# Reshaping a Helical Minibinder on CheW, One Mutant at a Time

The surface at stake is a shallow, mostly greasy patch on the target. Its floor is made of strand residues such as I46, M47, I53 and T55. On one side lies a loop running from T34 to P40, and on another the helix that carries L151, F155 and A158. A second loop, E81 to S86, closes the edge.

The target is the chemotaxis protein CheW from Methanomicrobiales (possibly one domain of it), an adaptor that links chemoreceptors to a signaling kinase. The binder is a 92-residue helical minibinder that covers this patch mainly with helix 1 and helix 4. Every structure and binding effect below is computed; plausible as they are, none has been measured.

Target sequence: MDGYIEIVDFELGGEHYALDIHLVREIVEMKPITEIPRTPPYIKGIMNLRGEITTILSLNELLSVPEKMDGDRKIIVLVPETSQGSNVGMIVDDVHSVMHVPESDIDLSREGYGDEVTDYLRGIIKIRREGGGEEDELTSLILWLDMKRLLENFFADAART

Starting binder sequence: QDKSDDLAELLRLFVLFIIQVNLGPFGKEPPKQVEEAKKSFDELAKNDEVDEPAKKIFKDLKEAFKKKDYKELLKKINKNADPILEFLKENQ

The predicted pose of the binder on its target:
Amino acid sequence: MDGYIEIVDFELGGEHYALDIHLVREIVEMKPITEIPRTPPYIKGIMNLRGEITTILSLNELLSVPEKMDGDRKIIVLVPETSQGSNVGMIVDDVHSVMHVPESDIDLSREGYGDEVTDYLRGIIKIRREGGGEEDELTSLILWLDMKRLLENFFADAART
Amino acid sequence: QDKSDDLAELLRLFVLFIIQVNLGPFGKEPPKQVEEAKKSFDELAKNDEVDEPAKKIFKDLKEAFKKKDYKELLKKINKNADPILEFLKENQ
Repeated sequence: MDGYIEIVDFELGGEHYALDIHLVREIVEMKPITEIPRTPPYIKGIMNLRGEITTILSLNELLSVPEKMDGDRKIIVLVPETSQGSNVGMIVDDVHSVMHVPESDIDLSREGYGDEVTDYLRGIIKIRREGGGEEDELTSLILWLDMKRLLENFFADAART
Repeated sequence: QDKSDDLAELLRLFVLFIIQVNLGPFGKEPPKQVEEAKKSFDELAKNDEVDEPAKKIFKDLKEAFKKKDYKELLKKINKNADPILEFLKENQ
């Protein structure tokens, strides 16, 4: 009860993910993207977003998760770490809602999860149905992403070339 | 090597530079991509195949970069966002 986090619930490949709301500047509809030749697949290109160049990445490509082509894809625009940074946007398959999650509902242990994605998780958010039934029933899991770790890992590799 | 391939490579390094500025740590040493982008600015400013409006933009970016004022560099990139995008589209 004392502690909670605020997250944006979004979808990649049919799975639910979470990103801390303080990292999100805005969520925008898909717009034309200017492609840059000879870039890795996760760099989709750039766009002018209200006078600011915004680099567009595919979060599906970064996590090696298949895209869902039948979704209402959105761009999650991140808050730059400092005023020295430019905007970065992430294409996702869908965006659902902002949630307030009690810290007691978050499993910070990543043991027992051997998947490649687990290296970039801050934790697992457990959602239970409060349908007035006697037993709370675990209905879904939300994978809480460590966005900084993910991006640092990819751009550290680019520095090697 | 085809001259259009050289220009595409310079534009690729420019995009990676923009990404690096946004995600870069506040370390003492600039990343390699920043140094490569500096060379790209010099090469584009001297390239006879680059349009004069594009040359002026890259010269302005070079001046901000020389001062190591990355905040000012980003402001100049944003101020010239549409011409930069136009340049990229025309040289794909």

Each mutant is built on the best design so far, called the parent. Before reading each outcome, try to guess it from the chemistry.

## Q33H

Binder Q33, at the start of helix 2, rests against the target's A159. With Q33H, binding is predicted to come out about equal to the parent's, so the parent keeps Q33. H33 hydrogen-bonds to the backbone of target A159 and touches R160. Both side chains are polar and neutral, which may be why little changes.

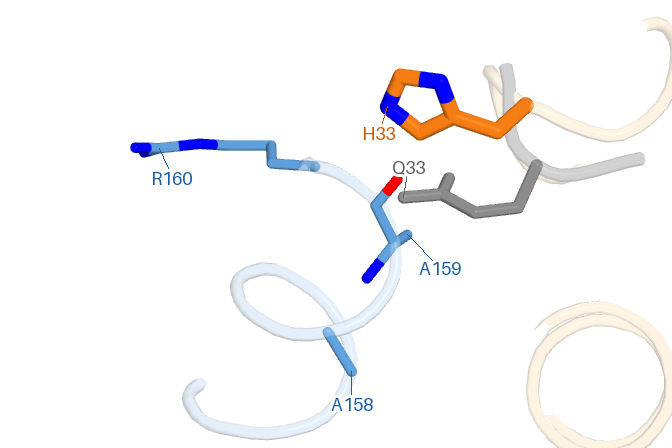
Close-up of Q33H beside target residues A158, A159 and R160, with the old side chain in gray, the new one in orange and the target in blue. The close-ups each come from a single predicted structure, whose polar contacts are dashed; the text follows the consensus of the predictions, so the two can differ.

## Q33E, Y70N and L88G

Q33 again touches target A159. Y70, on helix 4, only grazes target Q84, while L88, near the end of that helix, covers target T34, I36 and I46. Predicted binding strength for this mutant seems far lower than the parent's, and the parent is unchanged. The model gives no trustworthy pose, so new contacts can't be read. One likely factor is glycine at 88, which has no side chain to cover that greasy spot.

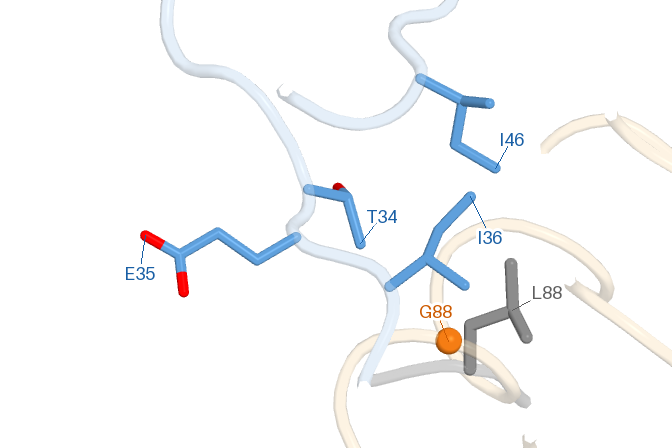
Close-up of L88G near target residues T34, E35, I36 and I46.

## L23T, I77V and N78A

L23, on helix 1, sits against target L151 and F155. On helix 4, I77 touches target I53, and N78 touches E52 and hydrogen-bonds to the backbone of I53. Here is the computed call for the trio: binding is far down, and the parent stays. Again the pose is unreliable. Alanine can't make N78's side-chain hydrogen bond, and threonine is less greasy than leucine, so both losses may contribute.

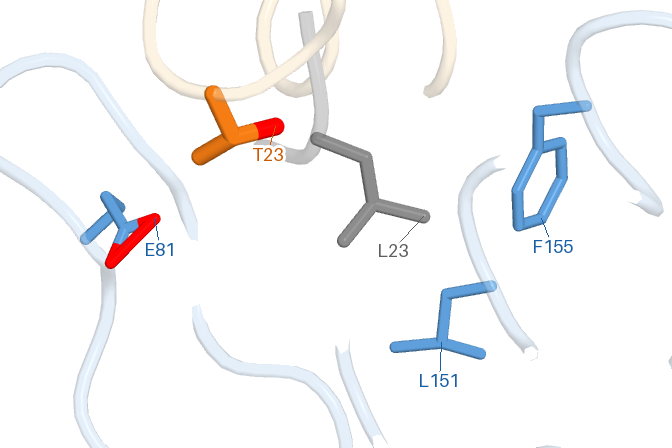
Close-up of L23T, laid onto the earlier design's pose, near target residues E81, L151 and F155.

## F26Y and L88I

F26, at the end of helix 1, just brushes target Q84; L88 covers target T34, I36 and I46. The mutant's predicted affinity for the target increases, and both mutations join the parent. Y26 has no steady contact, I88 keeps T34 and I36 but not I46, and N22 loses several contacts. The contacts don't explain the gain.

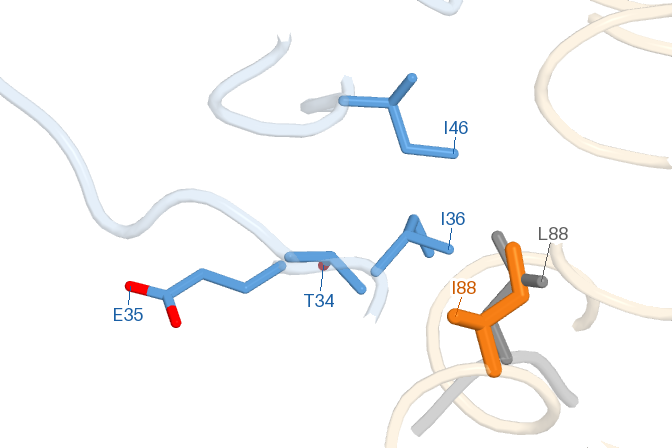
Close-up of L88I near target residues T34, E35, I36 and I46.

## V15H, L23F and L85K

On helix 1, V15 touches target I36 and L23 touches F155. L85, on helix 4, nestles among target T34, I46, M47 and N48. This mutant is predicted to bind the target far worse, so the parent stands. No dependable pose emerges. Lysine at 85 would bring a positive charge to a largely greasy pocket, a plausible part of the problem.

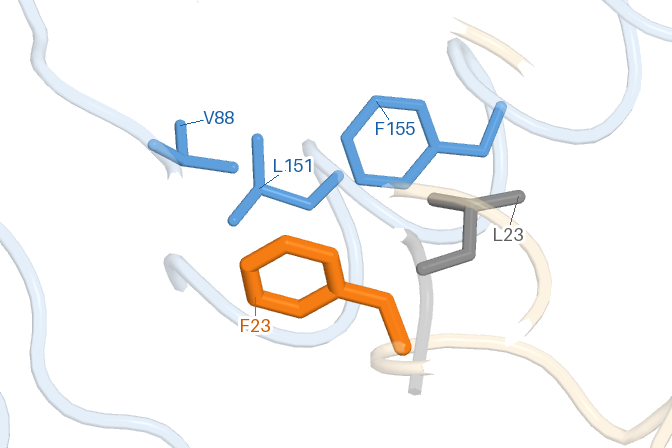
Close-up of L23F, laid onto the earlier design's pose, near target residues V88, L151 and F155.

## V15L, D82Y and L85Y

V15 and L85 have the contacts just described, and D82, on helix 4, hydrogen-bonds to target N48. Carrying these three mutations, the binder is probably much weaker than the parent, by prediction, and none is kept. The model can't place it with confidence. Tyrosine is much bulkier than aspartate and larger than leucine, so crowding along helix 4 is a reasonable suspicion.

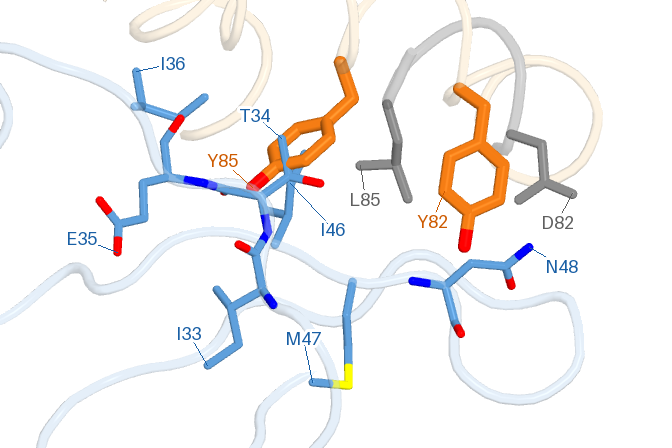
Close-up of L85Y and D82Y, laid onto the earlier design's pose, near target residues including T34, I46, M47 and N48.

## V15G

This mutation stands alone: V15, on the face of helix 1, loses the side chain that touches target I36. With V15G, binding is predicted to come out stronger than the parent's, and G15 is carried forward. G15 only skims I36, but nearby R12 now reaches target P37, L16 reaches T39 and I18 reaches I46. Less bulk at 15 may let these neighbors settle closer.

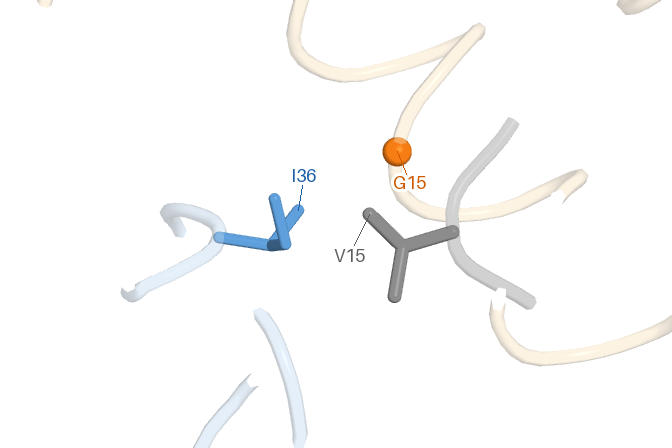
Close-up of V15G near target residue I36.

## R12Q, N22W and I77V

On helix 1, R12 lies against target P37 and R38, with its positive charge near R38's. N22 hydrogen-bonds to T55 and to the backbone of I53, and I77 touches I53. Predicted binding strength for this mutant seems lower than the parent's, which is retained. Q12 and V77 hold similar ground, but W22 trades both hydrogen bonds for contact with target S86 and N87, and binder E9 loses its salt bridge with R38. Tryptophan's size and lost polar contacts may be the cost.

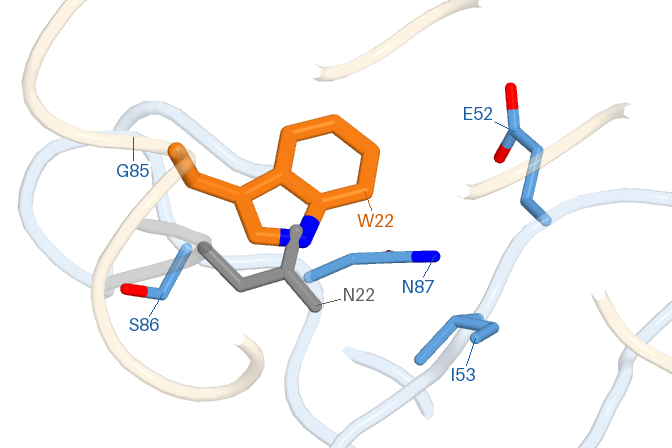
Close-up of N22W, with the old binder laid onto the new pose, near target residues E52, I53, G85, S86 and N87.

## R12K, I84M and L85Y

R12 touches target P37 and R38, I84 lightly meets I53, and L85 fills the pocket of T34, I46, M47, N48 and I53. Here is the computed call: binding is far down, and the parent remains. K12 keeps only P37. Y85 gains a hydrogen bond to T34 but loses I53, while M84 changes little. The extra hydrogen bond may not repay fitting a larger, more polar ring where leucine sat.

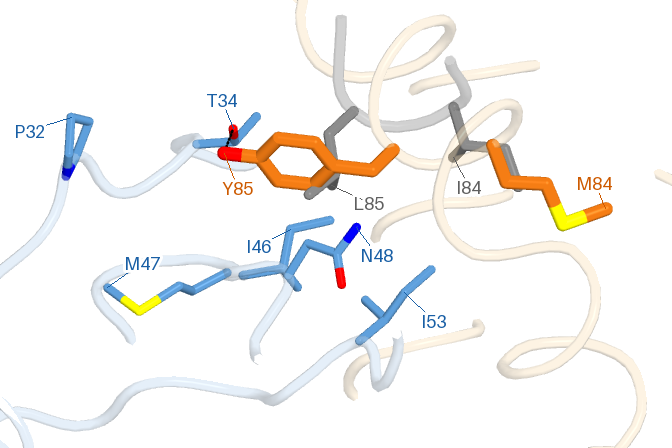
Close-up of L85Y and I84M near target residues P32, T34, I46, M47, N48 and I53.

## R12L, G15V and I77Y

R12 touches target P37 and R38, G15 skims I36, and I77 meets I53. The mutant's predicted affinity for the target drops sharply, so the parent is kept. There is no reliable pose to inspect. G15V restores the bulk whose removal alone was predicted to help, which may account for part of the loss.

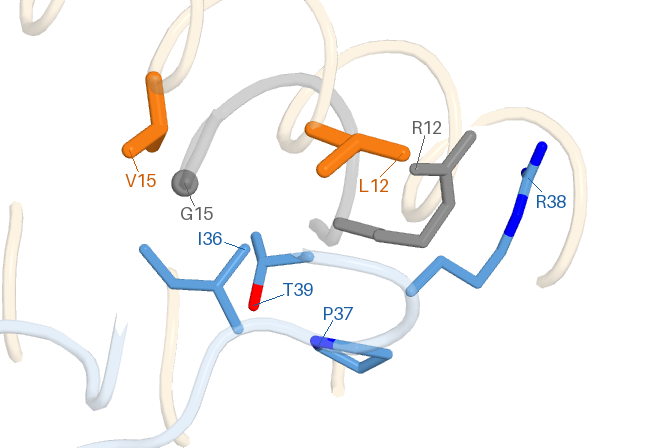
Close-up of R12L and G15V near target residues I36, P37, R38 and T39.

## L16Y, Q20L and V21L

All three lie on helix 1. L16 touches target T39, while Q20 and V21 have no steady contact. This mutant is predicted to bind the target better, and all three mutations enter the parent. Y16 keeps T39 and hydrogen-bonds to the backbone of A158, L20 covers A158 and A159, and L21 just reaches S86. Greasy L20 suits the two alanines better than polar glutamine, a likely contribution, though the three are not separated.

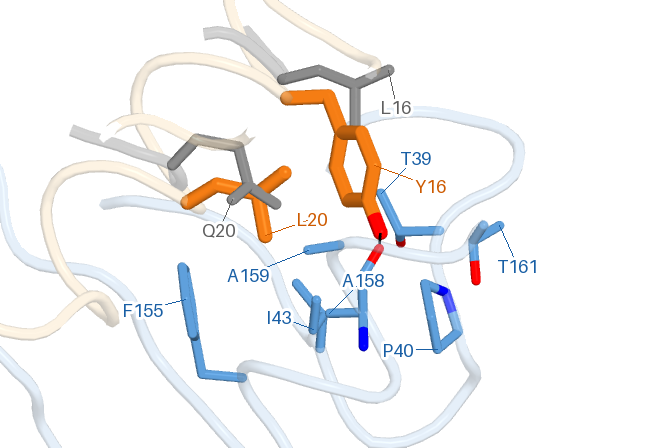
Close-up of L16Y and Q20L near target residues including T39, F155, A158, A159 and T161.

## L20I, N22S and Y26L

L20 covers target A158 and A159. N22 hydrogen-bonds to T55 and to the backbone of I53, and Y26 grazes Q84. Carrying these mutations, the binder is probably weaker than the parent, by prediction, and the parent stands. I20 loses A159, L26 has no steady contact, and S22 keeps T55 but not the I53 backbone. Serine's shorter side chain may simply fall short.

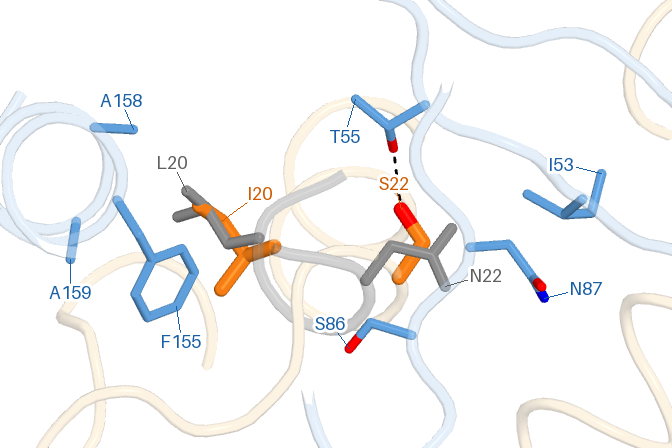
Close-up of N22S and L20I near target residues including I53, T55, S86, N87, A158 and A159.

## G27D, L85I and Q92N

G27, in the loop after helix 1, touches nothing steadily. L85 fills its pocket, and Q92, at the binder's end, rests on target P37. With this trio, binding is predicted to come out far weaker than the parent's, and nothing is kept. D27 grazes Q84, and N92 keeps P37 and hydrogen-bonds to the backbone of E35. I85 loses T34 and I46, so its different shape may fill the pocket less well.

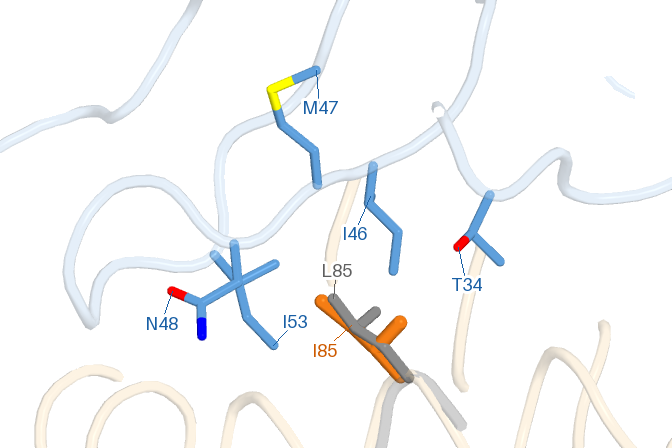
Close-up of L85I near target residues T34, I46, M47, N48 and I53.

## A81T, L85W and I88M

These helix 4 residues sit side by side on the target: A81 on N48 and I53, L85 in its pocket, I88 on T34. Predicted binding strength for this mutant seems far lower than the parent's, which carries on. The pose can't be trusted. Tryptophan is far larger than leucine and may not fit the space.

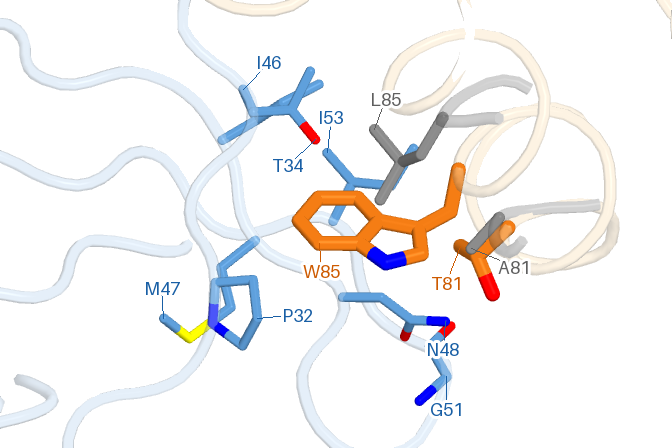
Close-up of L85W and A81T near target residues including T34, I46, M47, N48 and I53.

## L21F, L23Y and A81T

L21 just reaches target S86, L23 covers T55, L57 and F155, and A81 touches N48 and I53. Here is the computed call: binding is far down, and the parent holds. The binder shifts on the target. T81 keeps its contacts and D5 gains a salt bridge with R38, but F21 touches nothing steadily, Y23 trades T55 and L57 for Q84, and N22 loses the I53 backbone. Tyrosine's polar, bulky ring may suit that greasy spot poorly.

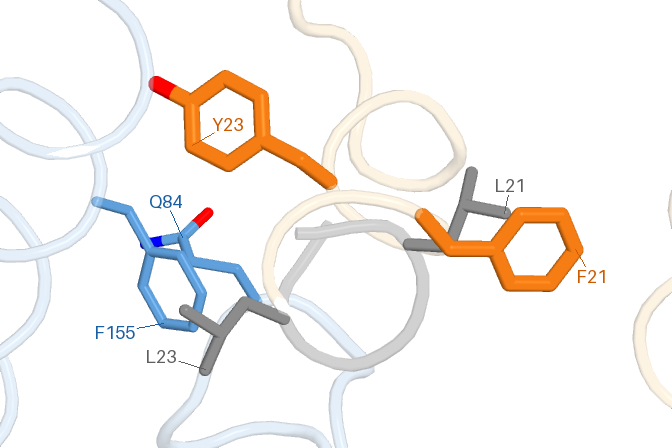
Close-up of L23Y and L21F, with the old binder laid onto the new pose, near target residues Q84 and F155.

## R12P and L21F

R12 touches target P37 and R38; L21 just reaches S86. The mutant's predicted affinity for the target falls sharply, and the parent is unchanged. P12 still touches P37 and R38, but F21 has no steady contact, and Y16 and N22 lose their hydrogen bonds to the backbones of A158 and I53. Proline tends to disrupt helices, so it may disturb helix 1 as a whole.

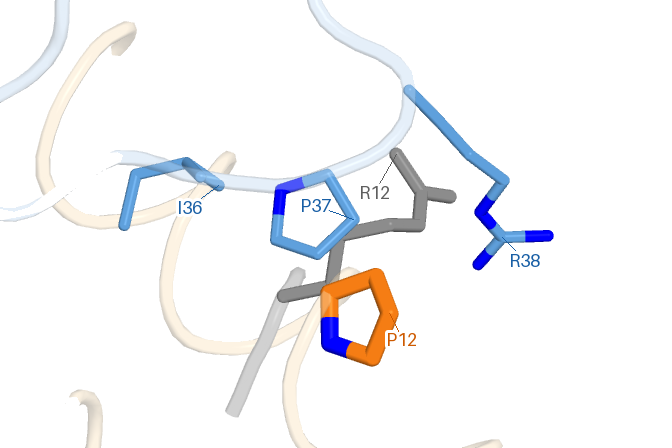
Close-up of R12P near target residues I36, P37 and R38.

## L23M, E29I and Q33H

L23 covers target T55, L57 and F155. E29, in the loop before helix 2, has no steady contact, and Q33 lightly meets A159 and T161. This mutant is predicted to bind the target better, and all three mutations are carried forward. M23 keeps all of L23's contacts, I29 grazes F155, and H33 hydrogen-bonds to the backbones of A159 and T161. Those polar contacts may help, but Q33H alone made little difference on the starting design, so the credit stays shared.

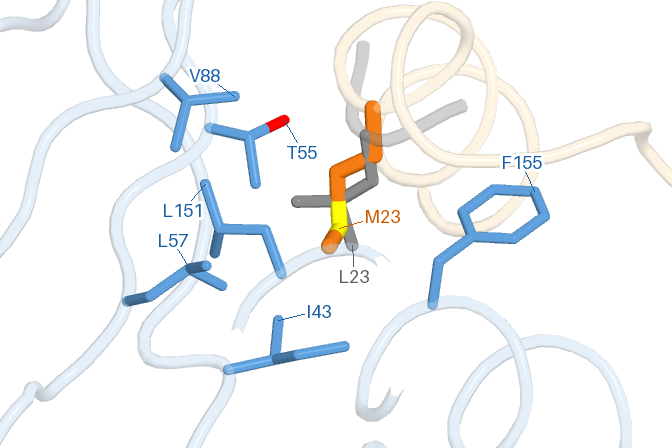
Close-up of L23M near target residues including T55, L57, L151 and F155.

## P25F, L85I and Q92N

P25, near the end of helix 1, sits against target E81, T82 and S86. L85 fills its pocket, and Q92 touches P37 and hydrogen-bonds to the backbone of E35. Carrying these mutations, the binder is probably weaker than the parent, by prediction, and they are dropped. I85 and N92 keep their contacts, but F25 swaps its loop contacts for F155, and Y16 loses its hydrogen bond to the A158 backbone. Bulky phenylalanine may disturb the end of helix 1.

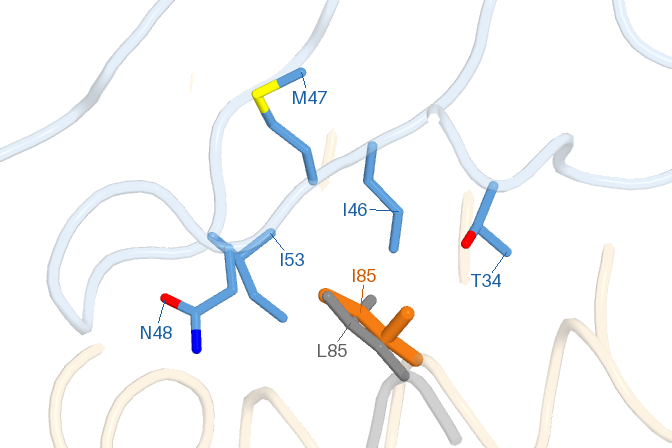
Close-up of L85I near target residues T34, I46, M47, N48 and I53.

## The final design

The best design is therefore the L23M, E29I and Q33H mutant, which also carries V15G, L16Y, Q20L, V21L, F26Y and L88I. It is predicted to bind far more strongly than the starting design.

Final binder sequence: QDKSDDLAELLRLFGYFIILLNMGPYGKIPPKHVEEAKKSFDELAKNDEVDEPAKKIFKDLKEAFKKKDYKELLKKINKNADPILEFIKENQ

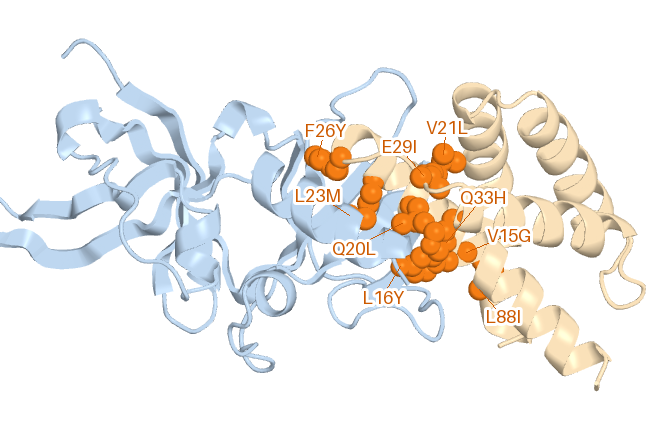
The whole final complex, with the target in pale blue, the binder in pale orange and the side chains that differ from the start shown as orange spheres.

## What this target wants from a binder

The predictions favor a helix 1 that lies close to the target. The clearest lesson is at binder position 15, where glycine alone beats valine; histidine, leucine and a return to valine appear only in losing sets. Next to it, the favored design has Y16 near target T39 and the A158 backbone, and greasy L20 against the helix at F155 and A158.

Position 23 favors a flexible, greasy side chain facing T55, L57 and F155. Leucine and methionine both appear in favored designs, while threonine, phenylalanine and tyrosine appear only in losing sets. At 22, asparagine pairs with T55 and the I53 backbone, and neither tryptophan nor serine keeps both bonds. At 12, arginine outlasts glutamine, lysine, leucine and proline, despite sitting near the like-charged R38.

On helix 4, leucine at 85 looks like the anchor in the pocket of T34, I46, M47, N48 and I53. Lysine, tyrosine, tryptophan and isoleucine all come in losing sets, though always with other mutations, so the lesson is strong but not isolated. A modest greasy residue suits 88, where isoleucine sits in the favored design and glycine and methionine fall in losing sets. N78 and D82 supply polar contacts to the I53 backbone and N48, and the sets that replace them lose.

At 33, histidine is at least tolerated and may help. Overall, the predictions advise against charge or extra bulk in the greasy pockets, proline within helix 1, and giving up side-chain hydrogen bonds to the target's strand edge.